The target was a carbohydrate binding domain-containing protein from Hymenobacter. Its site consisted mostly of loops, set beside strands bearing aromatic side chains, and the binder was a 93-residue minibinder. Nothing was measured in the lab: every structure and every effect was a computer prediction.

Target sequence: MKKYTLLLLTAAALAGCGDKDGGSRPANLLTGNDFEQMDGWMGDVPQPSLTKEKAHSGAYSVHVGPGIEYSNGFIGTLGKLSSTRLNQIKVKAWVYVPSGPTATSIVTSLVDPATPGAKPAMWDAMGLDKMVKKRNDWQEVEKTFTLPANVGPNYKLYVYLWSGGSQNVAYLDDIQFLRP

Starting binder: MLELEVKLYEVKSLDGKIFSIYIRIKGEDDKDAPLVYKKLKGTGIVIQSQGAHISLLSTDKEKMKKTAEKLKELNKKGEIKTIDDIFEVAKEI

A model of the two together, with the target as the first chain:
Amino acid sequence: MKKYTLLLLTAAALAGCGDKDGGSRPANLLTGNDFEQMDGWMGDVPQPSLTKEKAHSGAYSVHVGPGIEYSNGFIGTLGKLSSTRLNQIKVKAWVYVPSGPTATSIVTSLVDPATPGAKPAMWDAMGLDKMVKKRNDWQEVEKTFTLPANVGPNYKLYVYLWSGGSQNVAYLDDIQFLRP
Amino acid sequence: MLELEVKLYEVKSLDGKIFSIYIRIKGEDDKDAPLVYKKLKGTGIVIQSQGAHISLLSTDKEKMKKTAEKLKELNKKGEIKTIDDIFEVAKEI
């Protein structure tokens, strides 16, 4: 278990070291999570979505389904993602969707922390029913977002798996945030 | 007056069973609302909500069963007026 240690020991990589984790880290990586150190980016609040039932890499992933409406996901400010202005962010993740109907999506939301109950500055749902071509297997999905012009470094980015009332369990692993 | 759909689930997690109450406010479709994630102090319940969609999570089976039953009862009587009324039921049980 050396993934975070490798992140601390490499001088060149943004979120880690070279190919030691089973693949190259992209030069444009802002951050990512393989869930292997039980860090879901939601702080110390317990998350029932972490699971060992399936994983794309390692032993752990997050899942949603009946009774688990939202996954552990990313919560962070734009300023913590990058020291320079972000105009776009690419989100990539591996998902596993069983056969049958699904309403499950990956939600991307950008929130002004000064008005936490207001509608987000950006909200999108990547519907897995349209994006996943190979059910009962892991498939990579991605989307590039153009950020609204009025956001600042203190705006919070939320990215999470949302069941949407699905009767199936869907899984997400190896999420990455990249500068396109 | 709110009209609710209320469902109780038992789910497996890494640390054992978690009991979940899913609540949907009927006639509301505000899916693009922010996700709110917080603890309901003094109850052992975690709240996850997005607009008209509310999940209450706890390891306490009996508390969650009683809370779901009370919410269904009050919903049938038309006695739930606000989202805060939902949280007050969970605090009182």

The starting binder, which served as the first working design, laid its strands against the target's loops around Pro48 and Gly67 to Tyr70, while one of its own loops reached the target's Lys119 and Trp123. Each candidate carried one binder mutation and was compared with the working design of the time.

Y9I was predicted to make the binder associate far less readily. Tyr9, on the binder's first strand, had rested against target Pro66 and Gly67, and isoleucine touched the same residues, so the contacts alone did not explain the drop. A flat ring may have covered this stretch of backbone better than a branched chain. Tyr9 stayed.

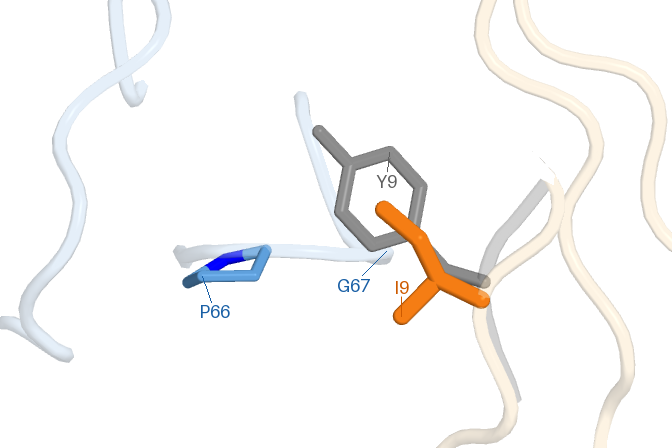
Y9I beside target Pro66 and Gly67, with the old side chain in gray, the new one in orange and target residues in blue. Here and below, any dashes link polar atoms that lie close in one sampled model; some don't hold up in repeat predictions, and the text doesn't count them.

Q50E weakened predicted affinity and was dropped. Gln50, on the binder's fourth strand, had lain against target Tyr70 and hydrogen-bonded to Tyr160. Glutamate kept both interactions and added packing and a hydrogen bond with target Trp123. Those gains were possibly outweighed by the cost of partly burying a charge among aromatic rings.

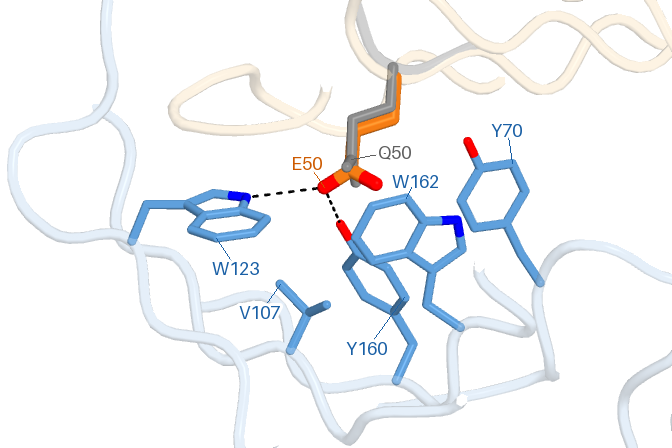
Q50E with target Tyr70, Val107, Trp123, Tyr160 and Trp162.

For the S13M variant, the computed strength of binding persisted. Ser13, in a binder loop, had only grazed target Pro48, whereas methionine packed against it. The long, flexible side chain brought no net benefit, and the mutation was not kept.

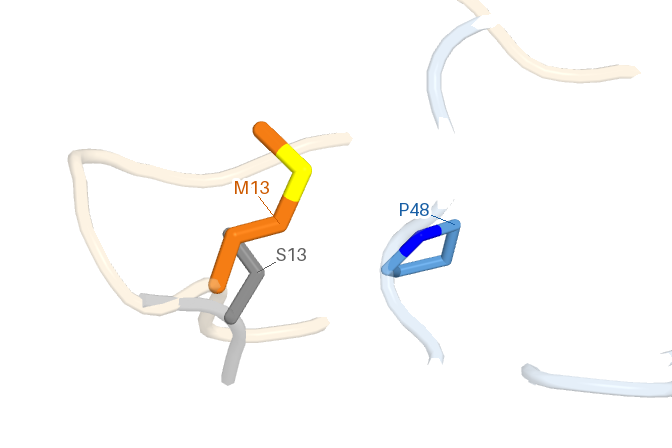
S13M next to target Pro48.

L35Y was predicted to leave binding about the same. Leu35, in another binder loop, had contacted target Tyr70 and Tyr160, and tyrosine extended this to Tyr158. Either side chain appeared to suit the aromatic patch, and the working design retained leucine.

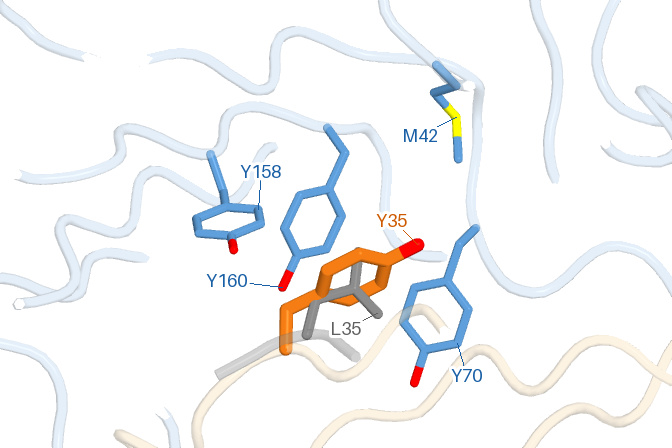
L35Y with target Met42, Tyr70, Tyr158 and Tyr160.

The modelled affinity of Q48N came out far behind the working design's. On the binder's fourth strand, Gln48 had packed against target Tyr70. The shorter asparagine did so too and hydrogen-bonded to its backbone, but binder Tyr22 lost target Glu69 and binder His53 lost target Trp162. Shortening the amide's reach may have disturbed the surrounding fit, and Gln48 stayed.

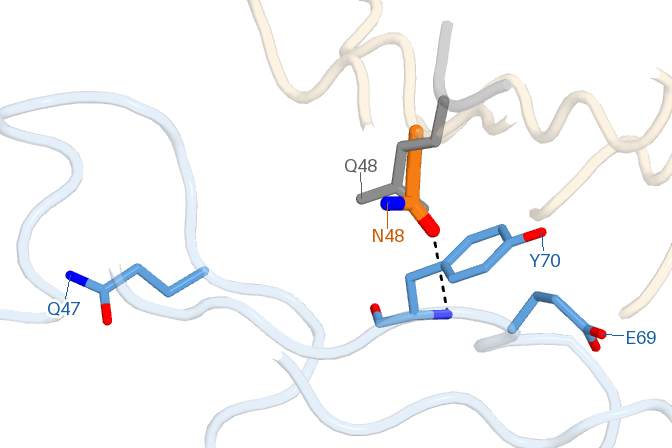
Q48N with target Gln47, Glu69 and Tyr70.

With D32Y, predicted binding held steady. Asp32, in a binder loop, had formed a salt bridge with target Lys119 and leaned on Trp123. Tyrosine gave up the bridge but packed against target Lys119, Pro120 and Trp123, while binder Gln50 and His53 changed partners. The broader packing perhaps offset the lost charge pair. The mutation was not adopted.

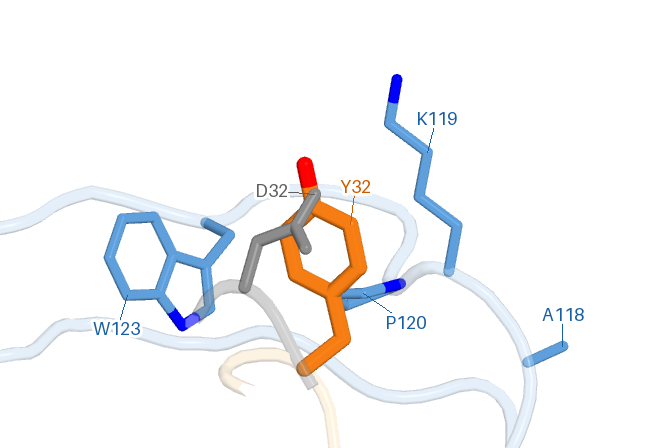
D32Y with target Ala118, Lys119, Pro120 and Trp123.

The A33S variant was expected to associate about as readily as the working design. Ala33, in the same binder loop, had sat at the edge of contact with target Pro120 and Trp123. Serine hydrogen-bonded to Trp123 through its own backbone, which required no hydroxyl, while binder Asp32 slipped off that ring. Alanine remained.

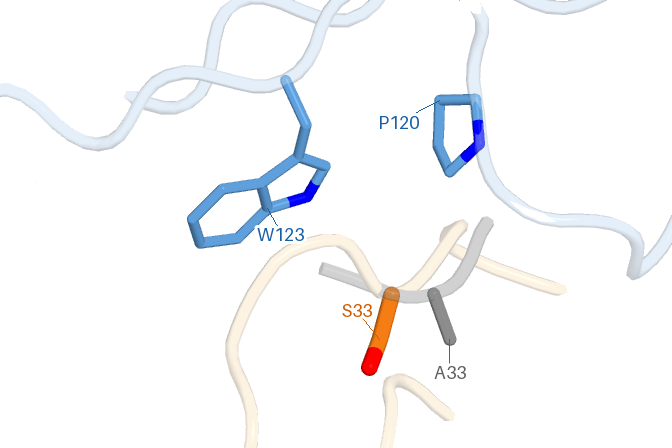
A33S near target Pro120 and Trp123.

D32R lowered computed affinity and was discarded. Arginine packed against target Pro120 and Trp123, but replaced the salt bridge to target Lys119 with a close approach of positive charges. The neutral D32Y had also lost the bridge and shown similar shifts elsewhere, so repulsion was the likelier cause.

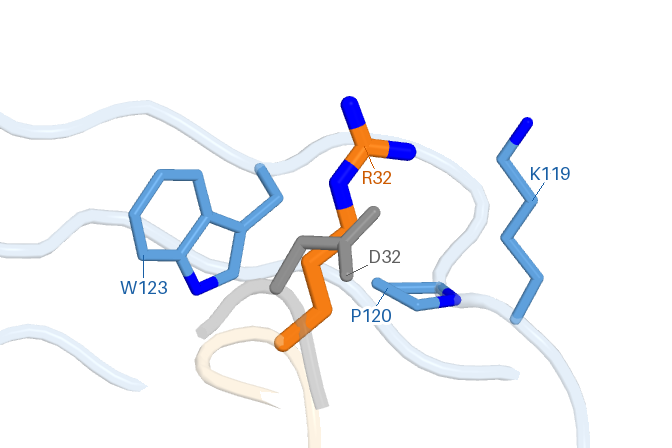
D32R with target Lys119, Pro120 and Trp123.

For S20T, the predicted strength of binding grew. Ser20, on the binder's second strand, had hydrogen-bonded to the backbone of target Gly67, and threonine preserved that bond. Elsewhere, binder Lys39 gained a salt bridge to target Asp44 and binder Asp32 left target Trp123, but both shifts had also appeared in neutral candidates. Threonine's preference for strands may instead have steadied the hydroxyl. S20T entered the working design.

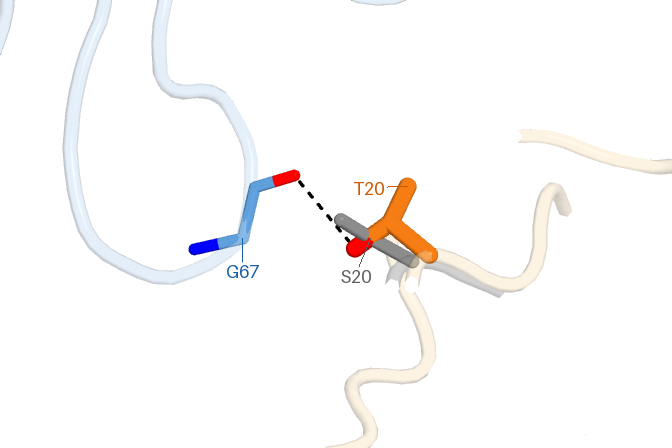
S20T beside target Gly67.

T20R was predicted to weaken binding sharply. Threonine had held the backbone of target Gly67, whereas the arginine variant could not be placed reliably on the target, leaving no contacts to interpret. A long, charged side chain probably could not fit where serine and threonine had. Thr20 stayed.

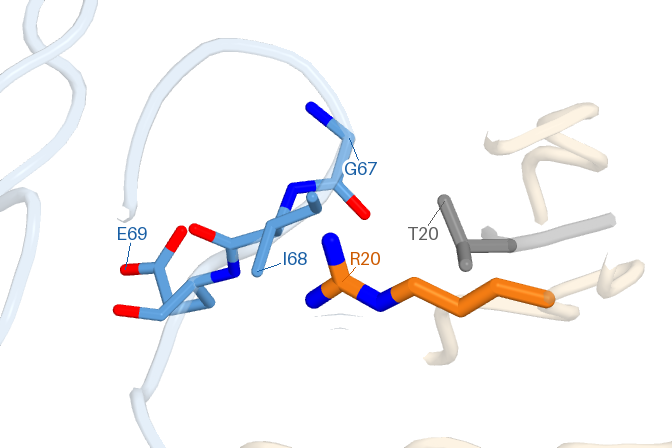
T20R with target Gly67, Ile68 and Glu69.

In modelled affinity, Y22K fell behind the working design and was set aside. Tyr22, on the binder's second strand, had packed against target Glu69. Lysine formed a salt bridge with it and touched target Gly67, but binder Tyr37 lost target Met42 and binder His53 lost target Trp162. The charge pair apparently did not make up for removing the ring.

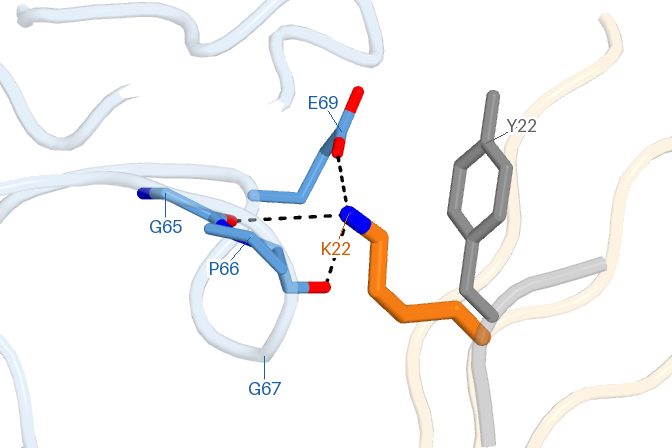
Y22K with target Gly65, Pro66, Gly67 and Glu69.

With L57F, predicted binding weakened. Leu57, on the binder's fifth strand, had touched target Met42 and Pro48, while phenylalanine kept only Pro48. The binder shifted on the target, binder Ile18 lost target Pro46, and the loop contacts around target Pro120 and Trp123 rearranged. The ring was probably too bulky, and leucine was retained.

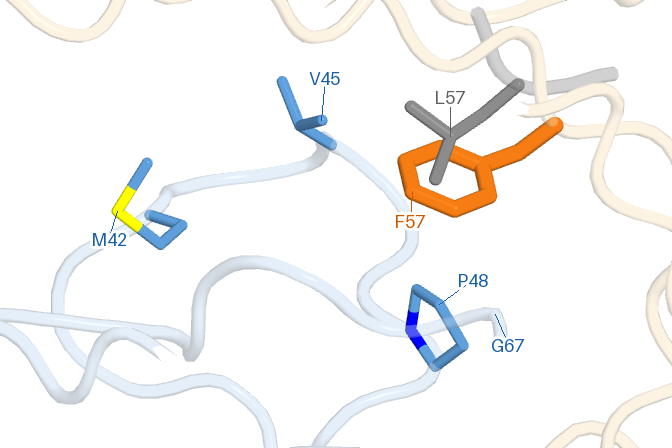
L57F with target Met42, Val45, Pro48 and Gly67.

The S13T variant was expected to associate more readily than the working design. Ser13 had only skimmed target Pro46, Gln47 and Pro48, and threonine packed against both prolines. Since methionine had earlier reached Pro48 without benefit, a compact, branched shape seemed to matter more than added nonpolar bulk. S13T was carried forward.

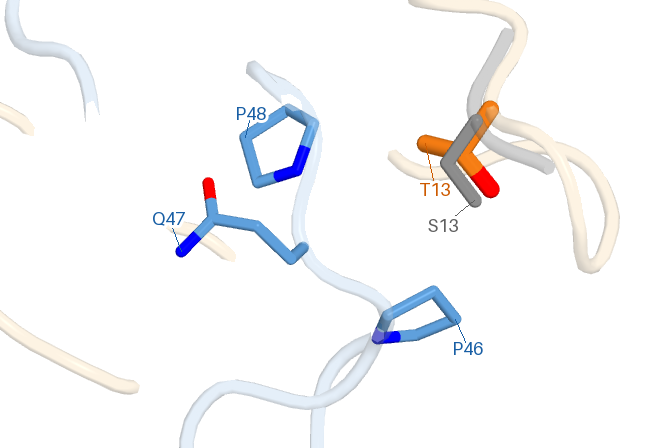
S13T with target Pro46, Gln47 and Pro48.

Y22W improved predicted affinity and joined the working design. Where tyrosine had packed against target Glu69, tryptophan hydrogen-bonded to it, presumably through the indole NH. Binder His53 lost target Trp162, as it had with Y22K, so that loss was unlikely to decide either outcome. The position seemed to favor an aromatic donor over a flexible positive charge.

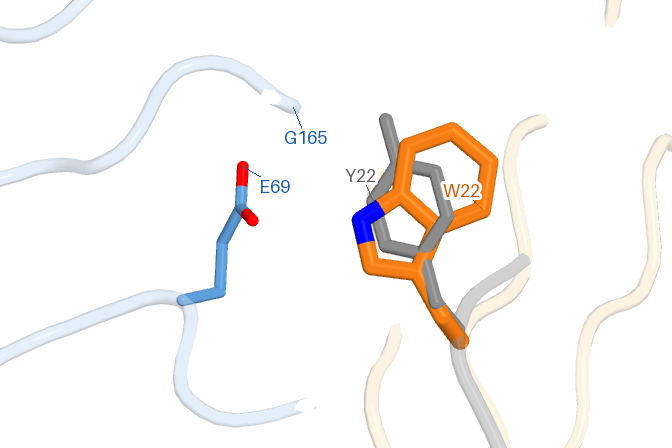
Y22W with target Glu69 and Gly165.

For A33L, the computed strength of binding shrank. By this stage, the backbone of binder Ala33 was hydrogen-bonded to target Trp123. Leucine lost that bond and packed against target Lys119, while binder Asp32 regained target Trp123 and binder Asp30 lost target Trp162. Unlike the small serine, leucine probably pushed the loop out of position. Ala33 stayed.

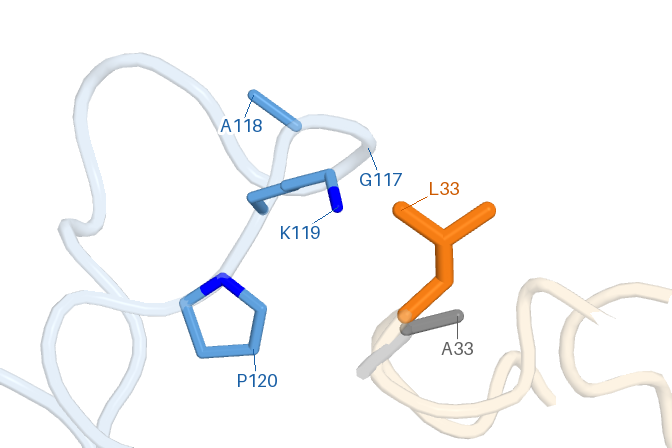
A33L with target Gly117, Ala118, Lys119 and Pro120.

The best design was S13T/S20T/Y22W, with a confidently modelled interface and far better predicted binding than the starting binder.

Final binder: MLELEVKLYEVKTLDGKIFTIWIRIKGEDDKDAPLVYKKLKGTGIVIQSQGAHISLLSTDKEKMKKTAEKLKELNKKGEIKTIDDIFEVAKEI

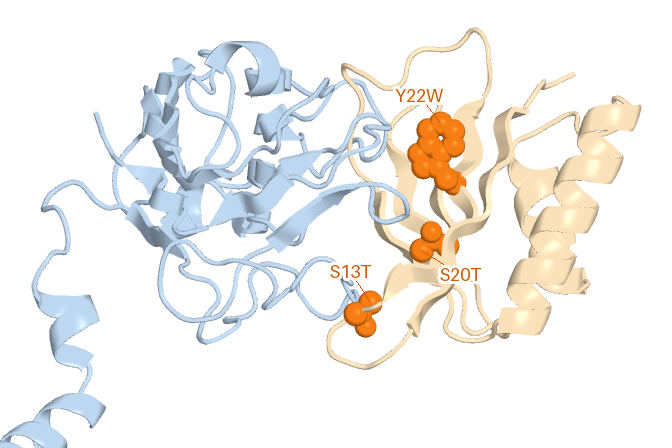
The whole final complex, with the target in pale blue, the binder in pale orange and the side chains that differ from the start as orange spheres.

Overall, the predictions favored a close fit to the target loop from Pro66 to Tyr70, with an aromatic ring at binder position 9, threonine at 20 bonding to Gly67, tryptophan at 22 bonding to Glu69, and glutamine at 48 against Tyr70. Around target Pro48, they favored binder Thr13 and Leu57. The target's aromatic patch suited a neutral glutamine at binder position 50 and leucine or tyrosine at 35. Near target Lys119 and Trp123, aspartate or tyrosine served at binder position 32, with a small residue at 33. Binder Val11, Leu14, Ile18, Tyr37 and Val46 supplied further packing but were never varied.

The changes to avoid, as modelled, were positive charge at binder positions 20, 22 and 32, negative charge at 50, extra bulk at 33 and 57, loss of the ring at 9, and a shorter amide at 48. A new hydrogen bond or salt bridge did not by itself predict tighter binding, and the gains came from modest enlargements that kept each side chain's character.